Substitutions in a nanobody designed against a SpoU-type methyltransferase

The target was a tRNA/rRNA methyltransferase SpoU type domain-containing protein from unclassified bacteria.

Target sequence: MKLSFVLVSPARAANVGAAARAIKTQGFSELIVVNSQAHREEEAAWVACGAEDILANIREVASLEELREEFELMVATTARERGSPRHYLSPAELGEQLSHQQEQVKRTAIVFGCEASGLSNADLSICDLLSYVPGGLRPFQRKVQREPTALYL

Starting nanobody, numbered sequentially like the target: QVQLVETGGGLVQAGGSLRLSCAASGRTFSRLAIAWFRQAPGTEREFVALINVLGATNYADSVKGRFVISRDNDKNMAYLQMNSLKSEDTAIYYCGALKFGSGGYPVGADDIDYWGQGTQVTVSS

All structures and binding effects described here were computed, and none was measured.

The Asn52Asp + Leu54Pro mutant, altered in CDR2, was predicted to bind more weakly than the starting nanobody, which remained the parent. Neither molecule could be placed reliably on the target, so no contacts explained the difference.

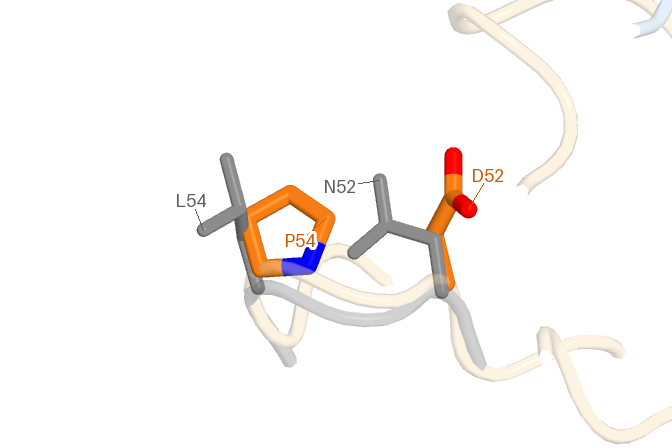
Asn52Asp + Leu54Pro, with the parent overlaid on the mutant pose, old side chains in gray and new ones in orange; target residues, blue in other close-ups, are too distant to appear. In every panel, a dashed line is a polar contact in that particular model; some don't hold up in repeat predictions, and the text doesn't count them.

Computed binding also went down with Arg31Met + Val107Asn, in CDR1 and CDR3. The binding mode was again uncertain, leaving the cause open.

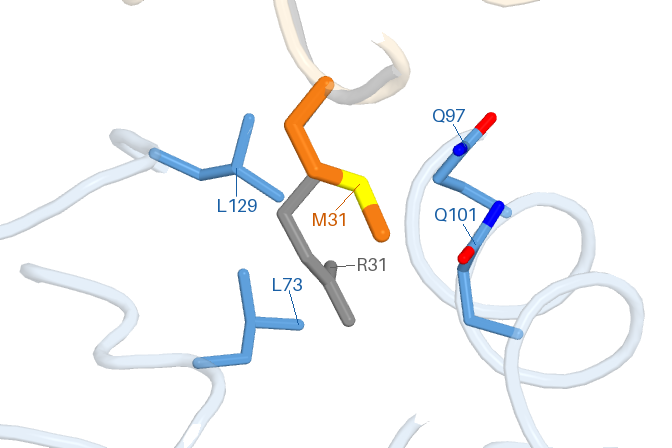
Arg31Met with target Leu73, Gln97, Gln101 and Leu129, the parent overlaid on the mutant pose.

Gly55Asn + Tyr105His was predicted to improve binding, and this mutant became the parent. The nanobody now adopted a defined position. His105 in CDR3 lay against target Arg86 and hydrogen-bonded to target Glu93, a setting suited to a compact polar ring, while Asn55 in CDR2 only grazed target Gln101. Neither substitution was tested alone, so the gain belonged to the pair.

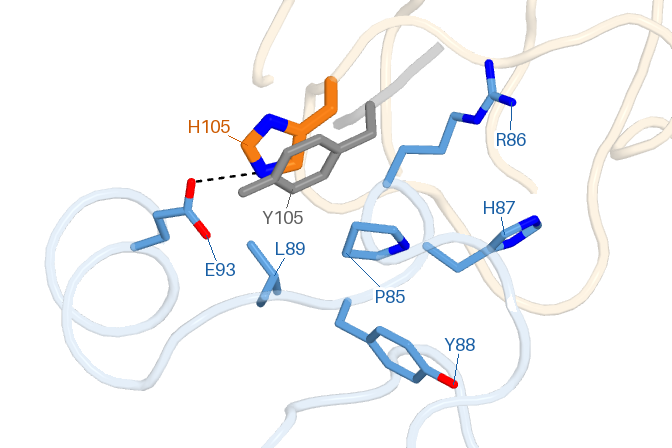
Tyr105His with target Pro85 through Leu89 and Glu93.

With Phe100Thr + Gly103Trp, both in CDR3, computed binding went down sharply. In the parent, Phe100 rested against target Leu124 and the Gly103 backbone hydrogen-bonded to target Gln97; the mutant had no dependable placement. Lost hydrophobic contact, crowding by tryptophan, or both could have been responsible.

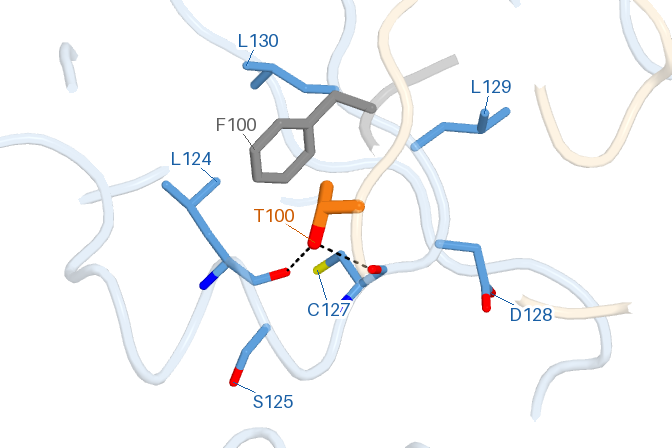
Phe100Thr with target Leu124, Ser125 and Cys127 through Leu130.

Leu54Thr + Pro106Ile was predicted to impair binding. Leu54 had nestled among target Leu73, Gln97, Leu98, Gln101 and Leu129, with a backbone hydrogen bond to Gln101, whereas Pro106 had only brushed target Arg86. The mutant's contacts were unresolved. A shorter, polar threonine probably suited this leucine-rich patch poorly, although the proline replacement may also have contributed.

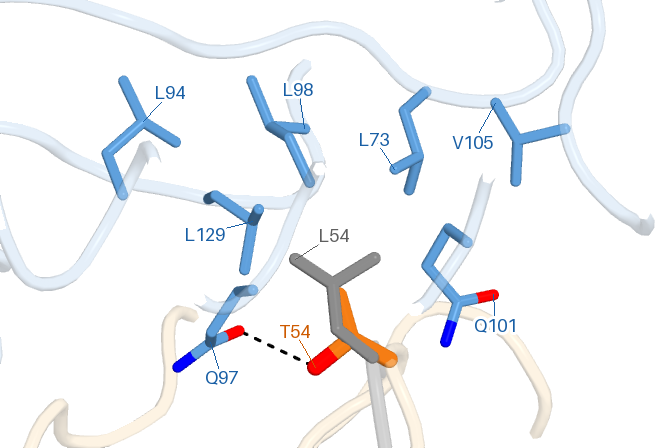
Leu54Thr with target residues including Leu73, Gln97, Leu98, Gln101 and Leu129.

The CDR3 mutant Asp111Val was predicted to bind more weakly. Aspartate had formed a salt bridge with target Arg86 and had both packed against and hydrogen-bonded to target His87. Valine made only marginal contact with target Ser84 and His87, suggesting that the carboxylate was what suited this basic loop.

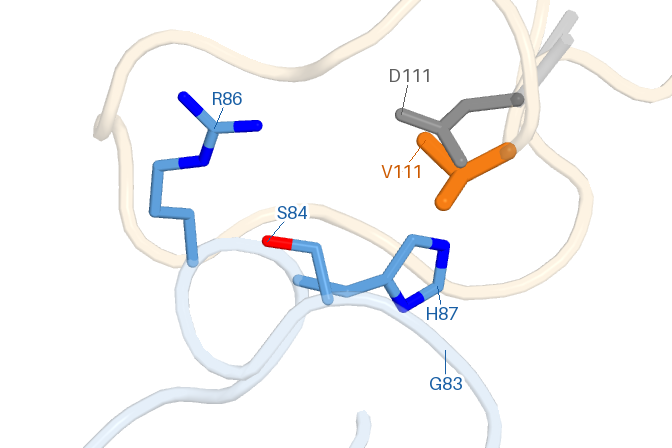
Asp111Val with target Gly83, Ser84, Arg86 and His87.

Arg31Val was predicted to impair binding severely. Arg31 had lain against target Arg68 and Asp128, forming a salt bridge with the latter, and no reliable complex emerged with valine. The reach and charge of arginine apparently outweighed any repulsion from target Arg68.

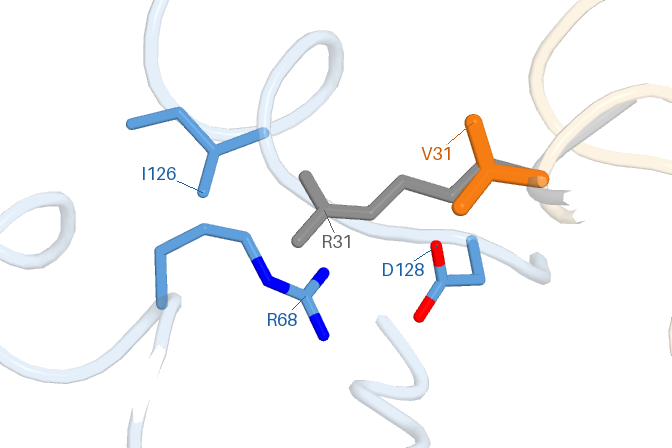
Arg31Val overlaid on the parent pose, with target Arg68, Ile126 and Asp128.

Computed binding fell steeply for Lys99Ile + Gly103Asn. Lys99 had made only slight contact with target Cys127, while Gly103 had supplied the backbone hydrogen bond to target Gln97. The mutant could not be positioned with confidence. A side chain at position 103 may have distorted CDR3, but its effect was not separated from the loss of lysine.

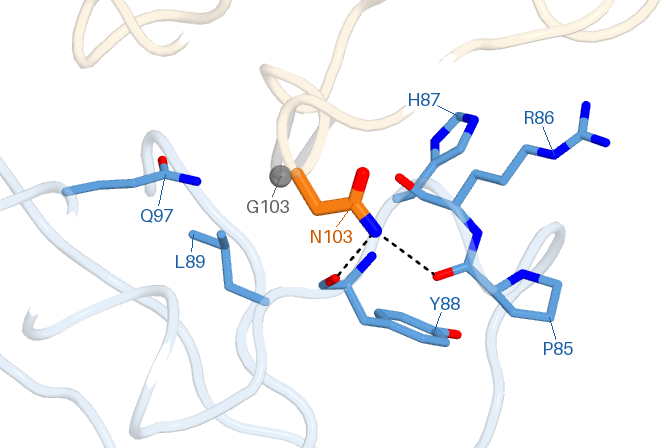
Gly103Asn with target Pro85 through Leu89 and Gln97.

The Arg31Ile + Gly101Ser mutant was predicted to bind much more weakly. Both original residues had engaged target Asp128, Arg31 by its salt bridge and Gly101 by a hydrogen bond between backbones. The new contacts were uncertain, but the Arg31Val result suggested that losing arginine could have been sufficient.

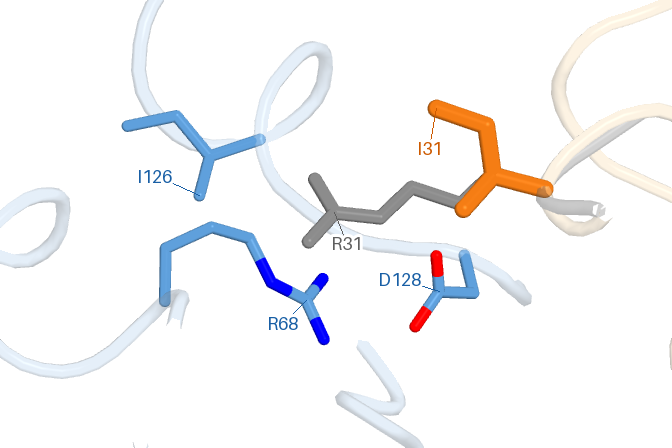
Arg31Ile overlaid on the parent pose, with target Arg68, Ile126 and Asp128.

Leu98Val + Gly103Tyr in CDR3 caused a large drop in computed binding and left the binding mode undefined. Nanobody Leu98 had scarcely reached target His87, so disturbance of the Gly103 backbone bond to target Gln97 seemed the likelier cause. All three replacements of Gly103 fared badly, though each came with a second substitution.

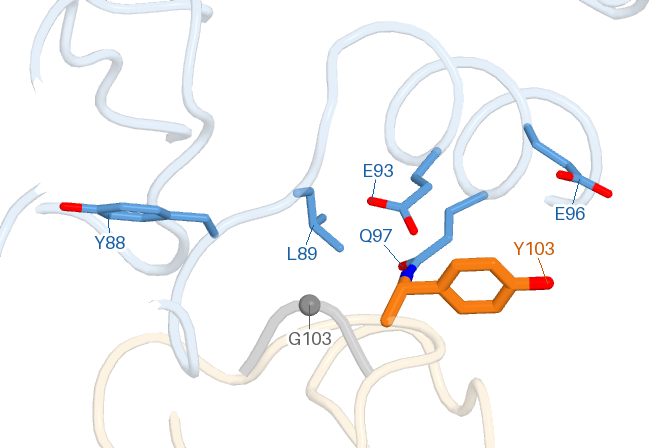
Gly103Tyr with target Tyr88, Leu89, Glu93, Glu96 and Gln97.

The Gly104Tyr mutant was predicted to bind more tightly and became the parent. Glycine had made no persistent contact, whereas tyrosine lay against target Leu89, Glu93 and Gln97 and hydrogen-bonded to Glu96. A ring with a polar tip plausibly suited this mixed surface. Elsewhere, nanobody Lys99 gained packing against target Ser125 and hydrogen bonds to the backbones of Ser125 and Cys127. These gains appeared to outweigh the loss of the backbone bonds from Gly101 to target Asp128 and from Gly103 to target Gln97.

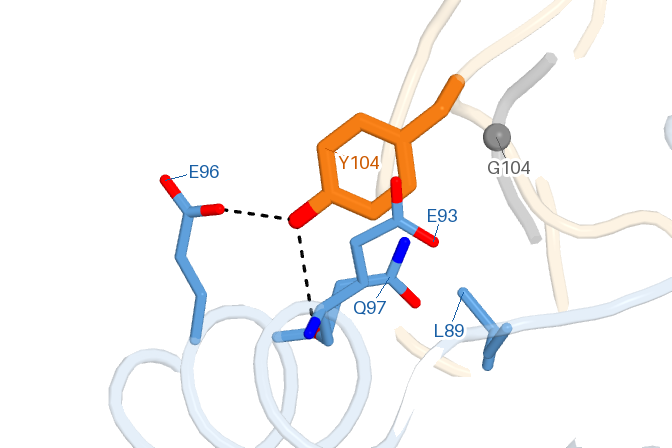
Gly104Tyr with target Leu89, Glu93, Glu96 and Gln97.

Ala56Ser, in CDR2, lowered computed binding. Serine kept alanine's packing against target Gln97 and added a hydrogen bond to it, but nanobody Leu54 lost its packing against target Leu98. The new bond may not have repaid that loss and the cost of removing water from a hydroxyl group.

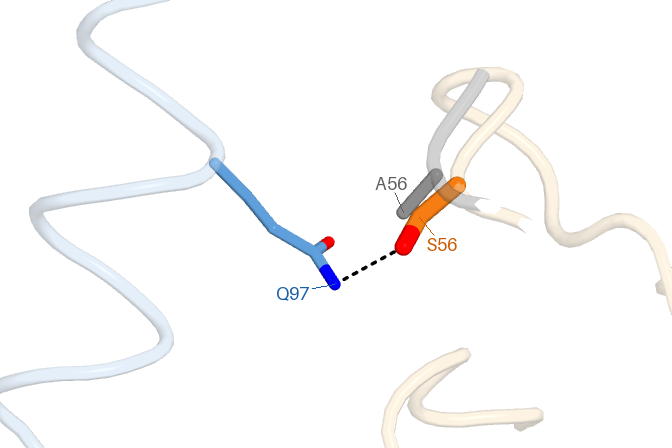
Ala56Ser with target Gln97.

Asn52Ser was predicted to impair binding greatly. Asn52 had hydrogen-bonded to target Gln97, and the mutant had no convincing orientation on the target. Although also polar, serine was perhaps too short to stand in for the amide.

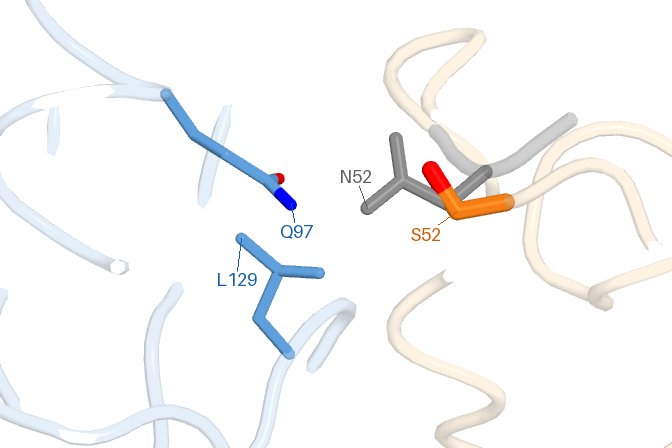
Asn52Ser with target Gln97 and Leu129.

For Arg31Trp + Asn55Val, computed binding went far down. In this parent, Arg31 contacted target Arg68 and Asp128 and formed its salt bridge with Glu69, while Asn55 merely skimmed target Gln101 and Gln104. The mutant's contacts could not be assigned. Loss of arginine was again the probable cause, with aromatic bulk offering no evident replacement.

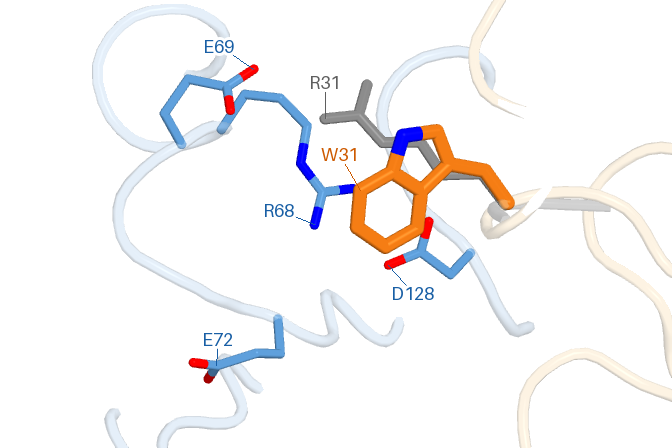
Arg31Trp overlaid on the parent pose, with target Arg68, Glu69, Glu72 and Asp128.

The Gly101Arg mutant was predicted to bind far more weakly. Glycine had lightly touched target Arg86 and Leu129, and arginine yielded no trustworthy complex. A long cationic side chain may have been crowded here or repelled by target Arg86.

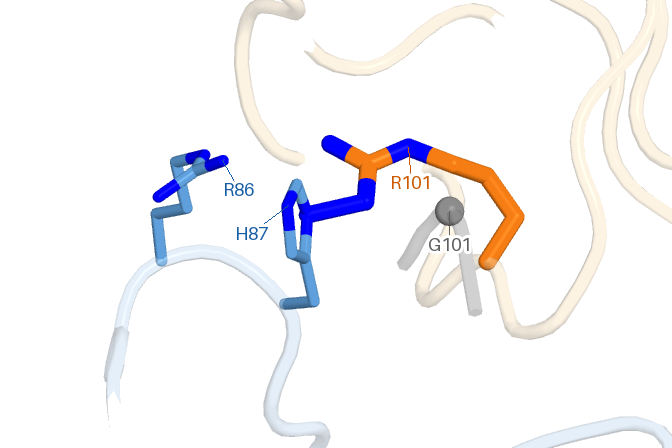
Gly101Arg with target Arg86 and His87.

Pro106Ile alone sharply reduced computed binding. The Pro106 backbone had hydrogen-bonded to target Arg86 in this parent, and the mutant's placement was uncertain. Proline's rigidity may have held CDR3 in a suitable shape. The bond had been absent from the earlier parent, perhaps explaining the smaller penalty for Leu54Thr + Pro106Ile.

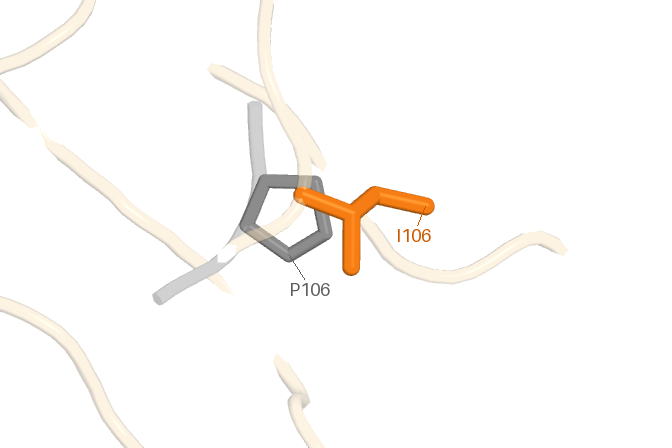
Pro106Ile, with no target residue near enough to be drawn.

Computed binding went up with Gly101Ala + Gly108Glu, and both substitutions were retained in a new parent. Where Gly108 had only grazed target Arg86, Glu108 packed against it and formed a salt bridge. Ala101 kept light contact with target Arg86 and Leu129 and also brushed His87. The added charge pair was a plausible explanation, although neither substitution was isolated.

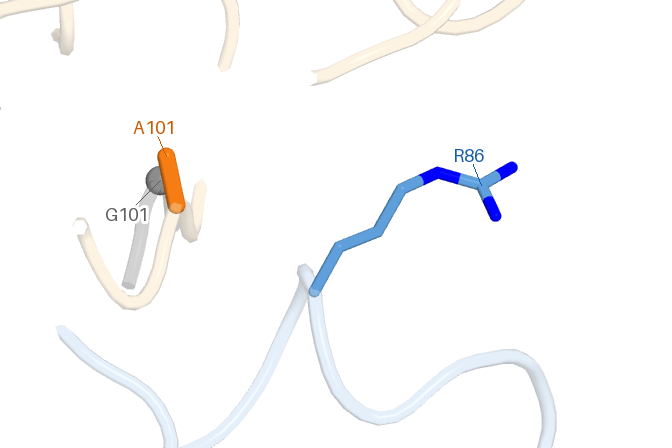
Gly101Ala with target Arg86.

Arg31Met + Asp111Gly was predicted to impair binding severely. Arg31 had rested against target Arg68 and Asp128, without a salt bridge in this parent. Asp111 had packed against target Arg86 and His87, forming a salt bridge and a hydrogen bond, respectively. The mutant had no reliable placement, and the earlier single substitutions suggested that both losses mattered.

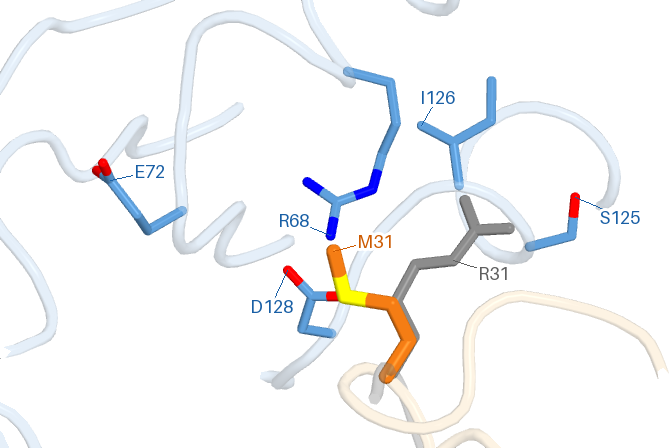
Arg31Met overlaid on the parent pose, with target Arg68, Glu72, Ser125, Ile126 and Asp128.

The best design carried Gly55Asn + Gly101Ala + Gly104Tyr + Tyr105His + Gly108Glu. It was predicted to bind far more tightly than the starting nanobody, and its interface was modelled with moderate confidence.

Final nanobody: QVQLVETGGGLVQAGGSLRLSCAASGRTFSRLAIAWFRQAPGTEREFVALINVLNATNYADSVKGRFVISRDNDKNMAYLQMNSLKSEDTAIYYCGALKFASGYHPVEADDIDYWGQGTQVTVSS

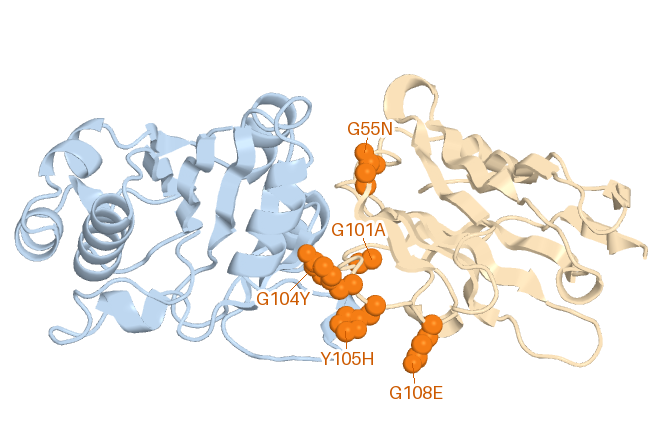
The final complex, with the target in pale blue, the nanobody in pale orange and side chains that differ from the start as orange spheres.

Overall, the predictions favored a binder matched to several neighbouring target surfaces. Acidic side chains at nanobody positions 108 and 111 paired with target Arg86, in a loop also engaged by His105 and the Ser102 backbone. Hydrophobic Val53, Leu54 and Phe100 covered the leucine-rich surface around target Leu129. Along the target helix bearing Glu93, Glu96 and Gln97, the preferred nanobody residues were an amide at 52, alanine at 56 and tyrosine at 104. Long basic side chains served elsewhere: Arg27 paired with target Glu69, Arg31 lay against target Asp128, and Lys99 reached the target backbone at Ser125 and Cys127.

The predictions disfavored nonpolar replacements of nanobody Arg31 or Asp111, serine at 52 or 56, isoleucine in place of Pro106, and arginine at 101, where a small residue was accommodated. On the less direct evidence of double mutants, they also favored keeping Leu54, Phe100 and Gly103.